# Tuning a minibinder against a Rap1a domain protein

The target is a Rap1a immunity protein domain-containing protein from Methylophaga sp.

Target sequence: MIGYTVSLDKICLLSLLIMPLTANSASTYSGDSLHKIYLEMRYLYQIGIDIHQRYDFSDPAQISACTFEVGHNATRAKNLIGATNRIEYPDKKALIASAWAVYACSNCKGETSACDSIPEQLKQIRNVIKEQRQTSEKD

Starting binder sequence: QAFSISKFSSKLMKAGLAGAKIIVADNGGSGAKAILKELADYYSSAKKAGDSSDSSSFDKFMDLMMKLMKELESQ

Predicted structure:
């Protein structure tokens, strides 16, 4: 059984794995997980805009140099995609799509235009975090 | 609700497809490549039809994307 109760119909990847309920899970709430997703998405977005400014991706040698510098971040971006699939979020499909966009934006084989929608998605995530915090403080 | 999927669906679909192409090229078997083709074909059809107005196009695209995610995990 999954270690923390989430809406099972919304988290397909959890049906493939048994996640233990642990003290770490008990101390984590949805707001913290969303905040971690936000920070990771922002970091990878910053990598993406930086490499698209510095490298000419029509040049195979520059793609190779870019990949040598930042290619290790591919695992982080894949983990971000998985994290968005596991979390509760109002517009989950848009969140998942945003993580795929971040993967492409931060990848040297990706199109520069993959970065275009990410700032608005980061804004939406930040608004959800702010609303959760305001609801908590009101109590 | 001020938040609308359809407002950004074309940009998100294009970016999502770009990410899918990269991951499948690096890690995908024949099953993942078949789903990627289906995804790319759907995007092309939606783009030609002027997909910016249709949230059902984004939903269908994301169903294929989630199918791809599941396929990649099972490989």
């Amino acid at each position: 059984m999954i270690g923390y109760t989430v809406s099972l119909d919304k988290i397909c990847l959890l049906s493939l794995l048994i996640m233990p309920l642990t003290a770490n899970s008990a101390s984590t709430y949805s707001g913290d997980s969303l905040h971690k997703i936000y920070l990771e998405m922002r970091y990878l977005y910053q990598i993406g805009i930086d490499i698209h400014q510095r490298y000419d991706f029509s040049d195979p040698a520059q793609i190779s140099a870019c990949t040598f510098e930042v290619g290790h971040n591919a695992t982080r971006a894949k983990n971000l995609i998985g994290a968005t699939n596991r979390i509760e979020y109002p517009d989950k499909k848009a969140l998942i799509a945003s993580a795929w966009a971040v993967y492409a934006c931060s990848n040297c084989k990706g199109e520069t235009s993959a970065c275009d929608s990410i700032p608005e998605q980061l804004k939406q995530i930040r608004n959800v975090i702010k609303e959760q915090r305001q609801t908590s403080e009101k109590d | 609700q001020a938040f609308s999927i359809s407002k950004f669906s074309s940009k998100l679909m294009k970016a999502g497809l770009a990410g899918a192409k990269i991951i499948v090229a690096d890690n995908g078997g024949s099953g993942a490549k078949a789903i990627l083709k289906e995804l790319a074909d759907y995007y092309s059809s939606a783009k030609k039809a002027g997909d910016s107005s249709d949230s059902s196009s984004f939903d269908k695209f994301m169903d294929l994307m989630m199918k791809l995610m599941k396929e990649l995990e099972s490989q």

Every structure and binding outcome here is a model's prediction, and none has been measured experimentally.

## Round 1: L12R and E73S

With L12R and E73S, the binder ranks worse than the starting design, which remains the working design. L12, in the binder's first helix, rests against target A94, A97 and Q121, whereas arginine only grazes the surface. Position 73 makes no lasting contact either way, so the likelier cost is a long, charged side chain facing a partly nonpolar patch.

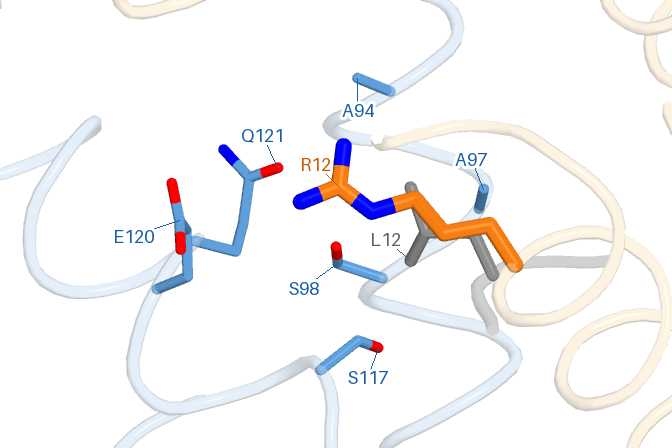
L12R beside target A94, A97 and Q121, with the old side chain gray, the new one orange and target residues blue. Here and below, any dashes link polar atoms that lie close in one sampled model; the text follows the consensus of the predictions, so the two can differ.

## Round 2: D26N and F58N

Computed binding falls sharply with D26N and F58N, and both are discarded. Binder D26 forms a salt bridge with target K109, while F58, in the third helix, covers target K93, A94 and A97. The mutations remove a charge and an aromatic ring together. The variant cannot be placed reliably, so their separate costs are unknown.

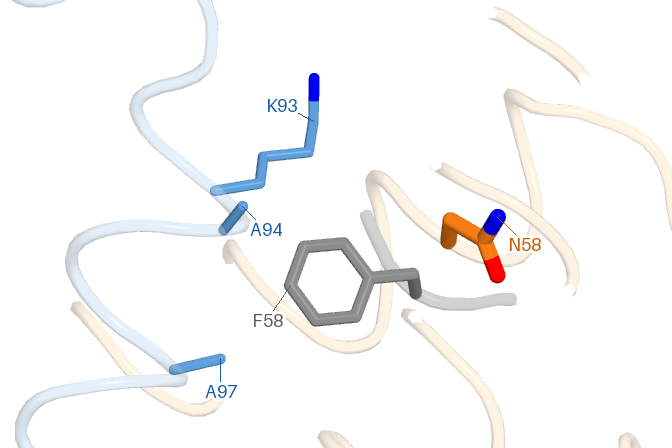
F58N with target K93, A94 and A97.

## Round 3: L12I and I23V

L12I with I23V ranks far worse than the working design. Binder I12 keeps target A97 but loses A94 and Q121. The shorter V23 still meets target W100 and Y103 but no longer reaches K78. Both mutations preserve hydrophobicity, which suggests that shape and reach also matter.

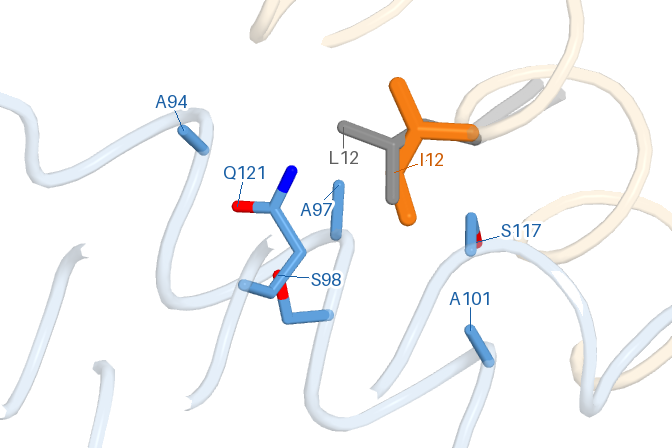
L12I among target A94, A97, S98 and Q121.

## Round 4: F3N and L12I

Pairing F3N with L12I lowers computed binding. F3, in the binder's opening loop, only brushes target D91, and asparagine loses that touch. Binder I12 meets target A97 and S98, again missing A94 and Q121. The drop is smaller than in round 3, hinting that I23V carries a cost of its own.

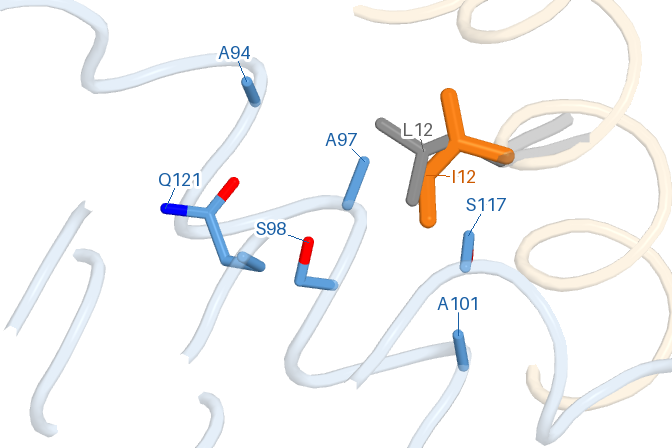
L12I facing target A94, A97, S98 and Q121.

## Round 5: L12F and A15Y

The L12F and A15Y variant ranks far worse. Binder Y15 keeps alanine's contacts with target A101 and A114, adds S113 and S117, and hydrogen-bonds to the S113 backbone. However, binder F12 retains only target A97, and binder M69 leaves target W100. The bulky rings may disturb how the helices sit, outweighing the new contacts.

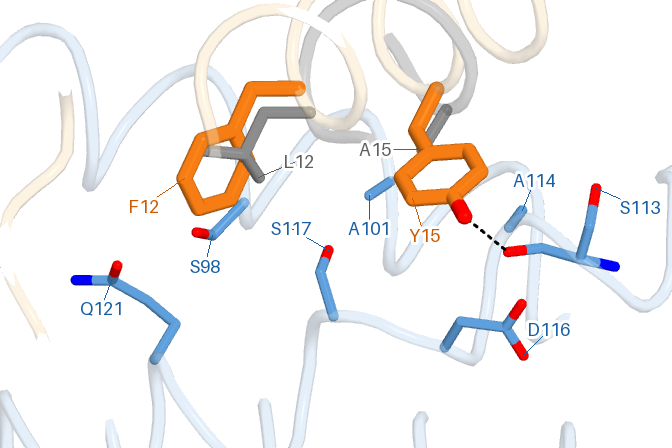
A15Y and L12F near target S98, A101, S113, A114 and S117.

## Round 6: A20I and I22W

A20I and I22W send computed binding far down. Binder A20 lies against target W100, and binder I22 fits among target Y103, A104, N107 and K109. Both replacements are larger, so crowding is plausible, but the predicted complex is too uncertain to show it.

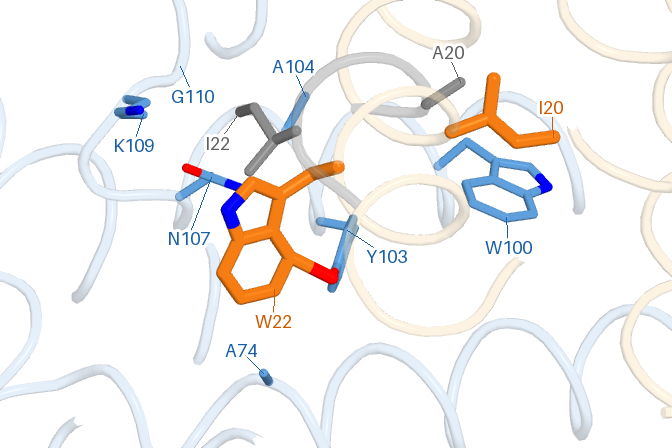
I22W and A20I with target W100, Y103, A104, N107 and K109.

## Round 7: F3W and F58R

Combining F3W with F58R ranks far worse. Binder W3 finds target P90 and V128, but R58 gives up the phenylalanine's whole patch, and binder F8 shifts from target E120 to A94. Arginine probably suits neither the target's nonpolar A94 and A97 nor its positive K93.

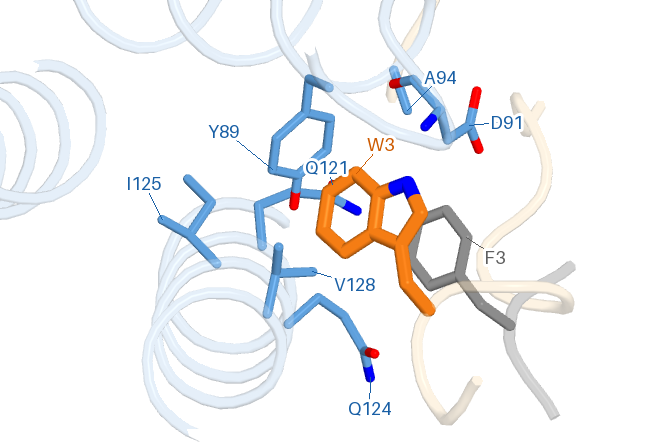
F3W near target Y89, D91, Q124 and V128.

## Round 8: F3I and L12I

Computed binding goes down with F3I and L12I. Binder I3 has no stable partner and I12 holds only target A97, although binder M66 gains target I96. Every L12I variant so far loses ground, suggesting that isoleucine's branch close to the backbone fits poorly here, though the mutation is never tested alone.

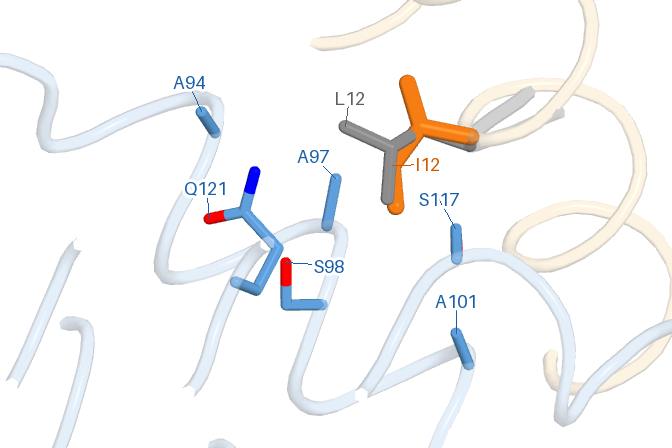
L12I alongside target A94, A97 and Q121.

## Round 9: I22Q and N27Q

I22Q plus N27Q ranks worse, leaving the working design unchanged. Binder Q27 preserves the hydrogen bond to target K78, but the polar Q22 loses target A104. Salt bridges from binder D26 to target K109 and from binder D63 to target K93 also disappear, so the interface may loosen well beyond the mutated sites.

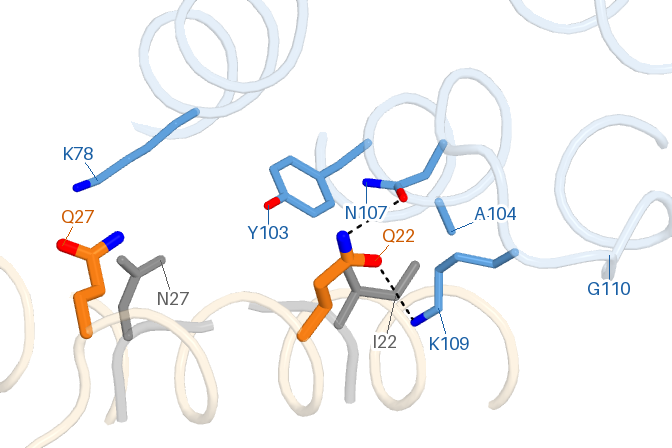
I22Q and N27Q with target K78, Y103, A104 and K109.

## Round 10: G19L and F58W

With G19L and F58W, computed binding drops steeply. Binder G19 sits just within reach of target W100, Y103 and A104, and leucine may overfill that gap. Tryptophan could likewise be too large for the patch under binder F58. No trustworthy binding arrangement emerges to test either idea.

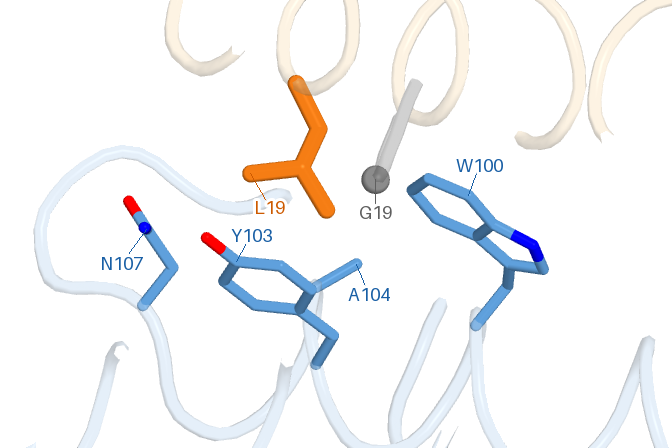
G19L opposite target W100, Y103, A104 and N107.

## Round 11: A18E and S30E

A18E with S30E ranks better and becomes the working design. Binder A18 only skims target A104, while glutamate lies against both A104 and E111. The added contact may outweigh repulsion from the target's like-charged E111. Binder position 30, in the second helix, stays off the target, though an indirect contribution is possible.

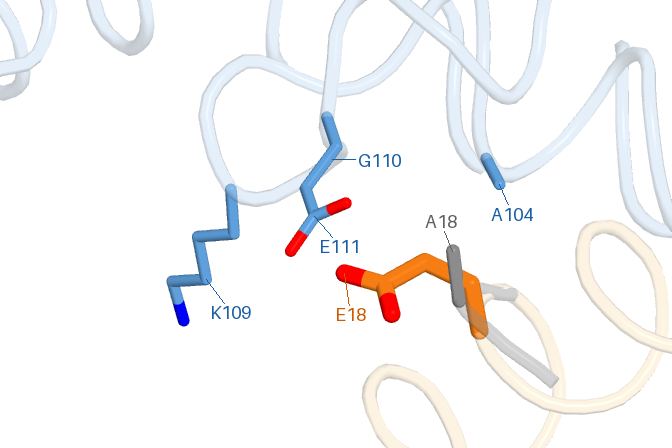
A18E beside target A104, K109, G110 and E111.

## Round 12: K11L and G19A

Computed binding rises with K11L and G19A, and both are carried forward. Binder K11 has no regular partner, whereas leucine settles against target D116 and S117. Binder A19 firms up glycine's faint contact with target W100 and A104, and alanine also favors helix formation. Binder F8 gains target S117 and Q121, and binder F3 reaches target E120. Either mutation, or both, could be responsible.

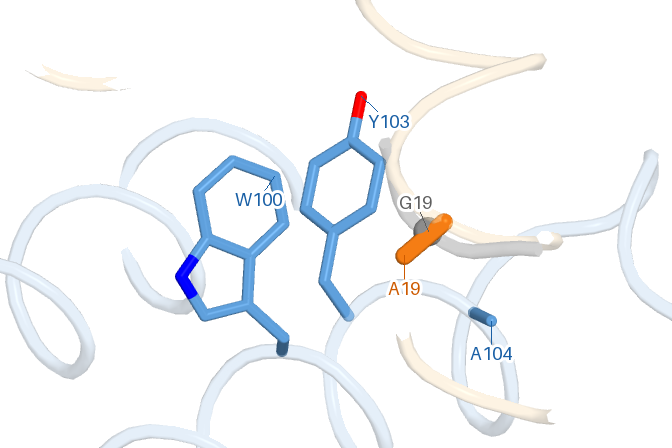
G19A facing target W100, Y103 and A104.

## Round 13: L12D and F58P

L12D and F58P rank far worse than the updated working design. Binder L12, which now lies against target A94, A97, S98 and S117, trades that packing for aspartate's hydrogen bond to S117. Binder P58 leaves the target and may distort its own helix. A polar bond seems poor compensation for the lost hydrophobic cover.

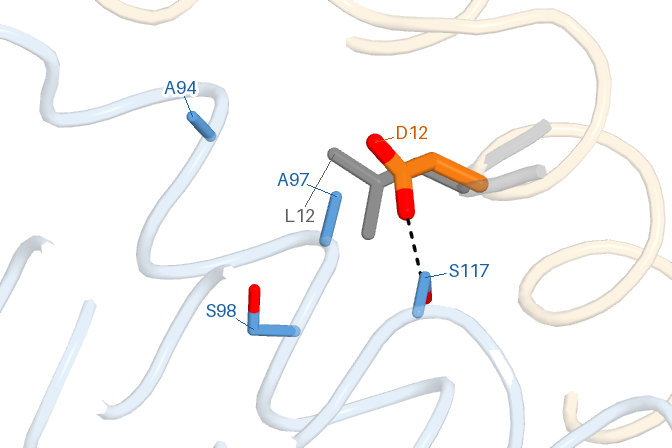
L12D with target A94, A97, S98 and S117.

## Round 14: F8D and L12F

Introducing F8D and L12F cuts computed binding heavily. Binder F8 spreads across target S117, E120, Q121 and Q124, and aspartate holds none of them, perhaps because it is short and repelled by E120. Binder F12 loses target A94, while binder L11 slips off target D116.

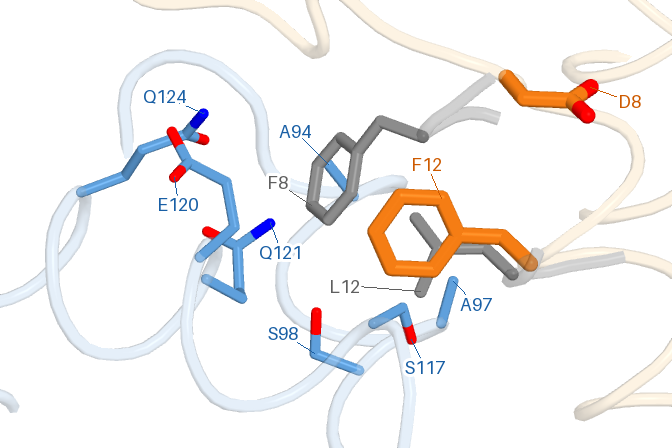
L12F and F8D near target A97, S117, E120, Q121 and Q124.

## Round 15: F8Y and A15D

The F8Y and A15D pair ranks far worse. Tyrosine adds a hydroxyl to the ring at binder position 8, while aspartate puts a charge where binder A15 meets target A101 and A114. Burying that charge looks like the greater liability, but the variant's placement is too doubtful to confirm it.

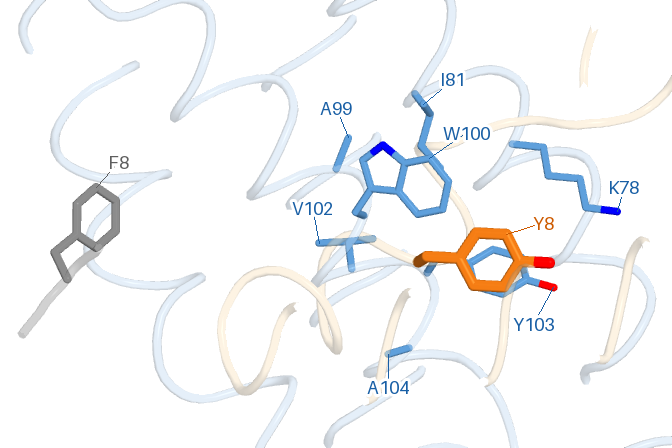
F8Y, with the variant overlaid on the earlier design's pose, and target K78, I81, W100 and Y103.

## Round 16: L12F and M66F

Computed binding goes far down with L12F and M66F. Binder F66 touches target I96 just as methionine does, but F12 loses target A94 and S98. Binder F3, F8 and L11 also shed contacts, although binder K14 gains a hydrogen bond to target S113. As in earlier rounds, a ring at position 12 may be too bulky.

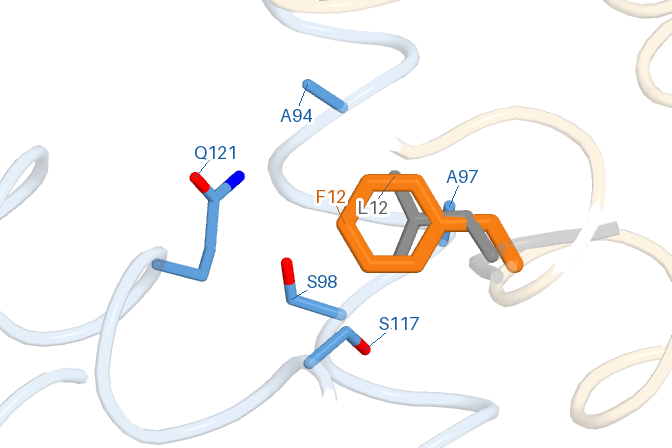
L12F among target A94, A97, S98 and S117.

## Round 17: N27S and M69W

N27S with M69W ranks better, and the working design takes both. In the third helix, binder W69 keeps methionine's contacts with target I81, N85 and W100 and extends to K78 and G82. Binder position 27 now only grazes target K78 with either side chain, so the broad indole is the likelier contributor. Binder K14 also gains a salt bridge to target E111, while binder L12 lets go of target A94 and S98.

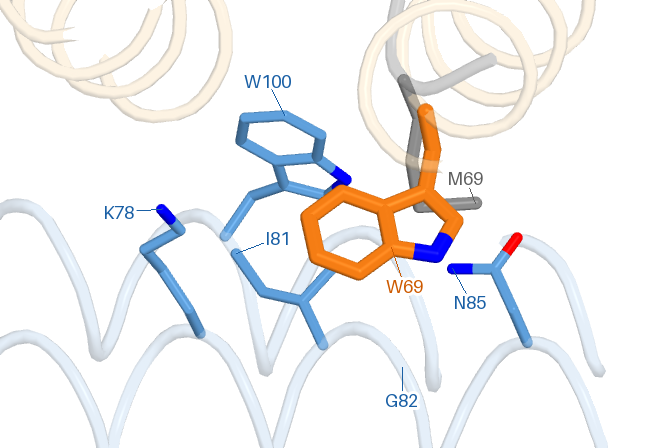
M69W with target K78, I81, G82, N85 and W100.

## Round 18: M65L and L72A

M65L and L72A lower computed binding greatly and are not kept. Binder L65 still meets target W100, while A72 loses leucine's light touch on that ring. The salt bridge from binder K14 to target E111 disappears, but binder D59 gains one to target K93. These mixed changes do not readily explain so large a drop.

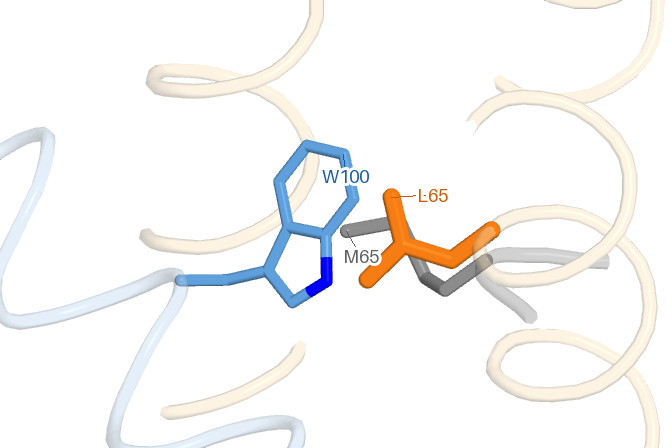
M65L next to target W100.

## The final design

The best design comes from round 17 and ranks far better than the start, with a confidently predicted interface. It carries K11L, A18E, G19A, N27S, S30E and M69W.

Final binder sequence: QAFSISKFSSLLMKAGLEAAKIIVADSGGEGAKAILKELADYYSSAKKAGDSSDSSSFDKFMDLMMKLWKELESQ

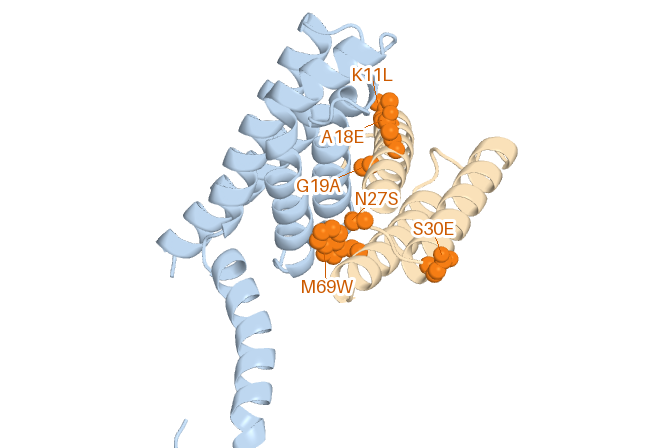
The final complex, with the target pale blue, the binder pale orange and side chains that differ from the start as orange spheres.

## What this target wants from a binder

The predictions favor close, largely hydrophobic packing from the binder's first and third helices. Since mutations come in pairs, each individual preference is an inference.

Binder L12, F58 and M62 cover the area around target A97, while binder F8 and L11 lie beside target S117. Binder I23, M65 and the large aromatic W69 gather around target W100, with binder I22 against target Y103. Small alanines appear to suit binder positions 15, 19 and 20.

Charge is favored at the edges, where binder K14, D26 and D63 pair with target E111, K109 and K93, respectively. Binder E18 is accommodated even beside target E111.

The predictions argue against replacing binder L12 or F58, even with other hydrophobic residues, and against charge at positions 8 and 15. They also discourage bulk at 15, 19 and 20, a polar or oversized residue at 22, and shorter side chains at 23 and 72.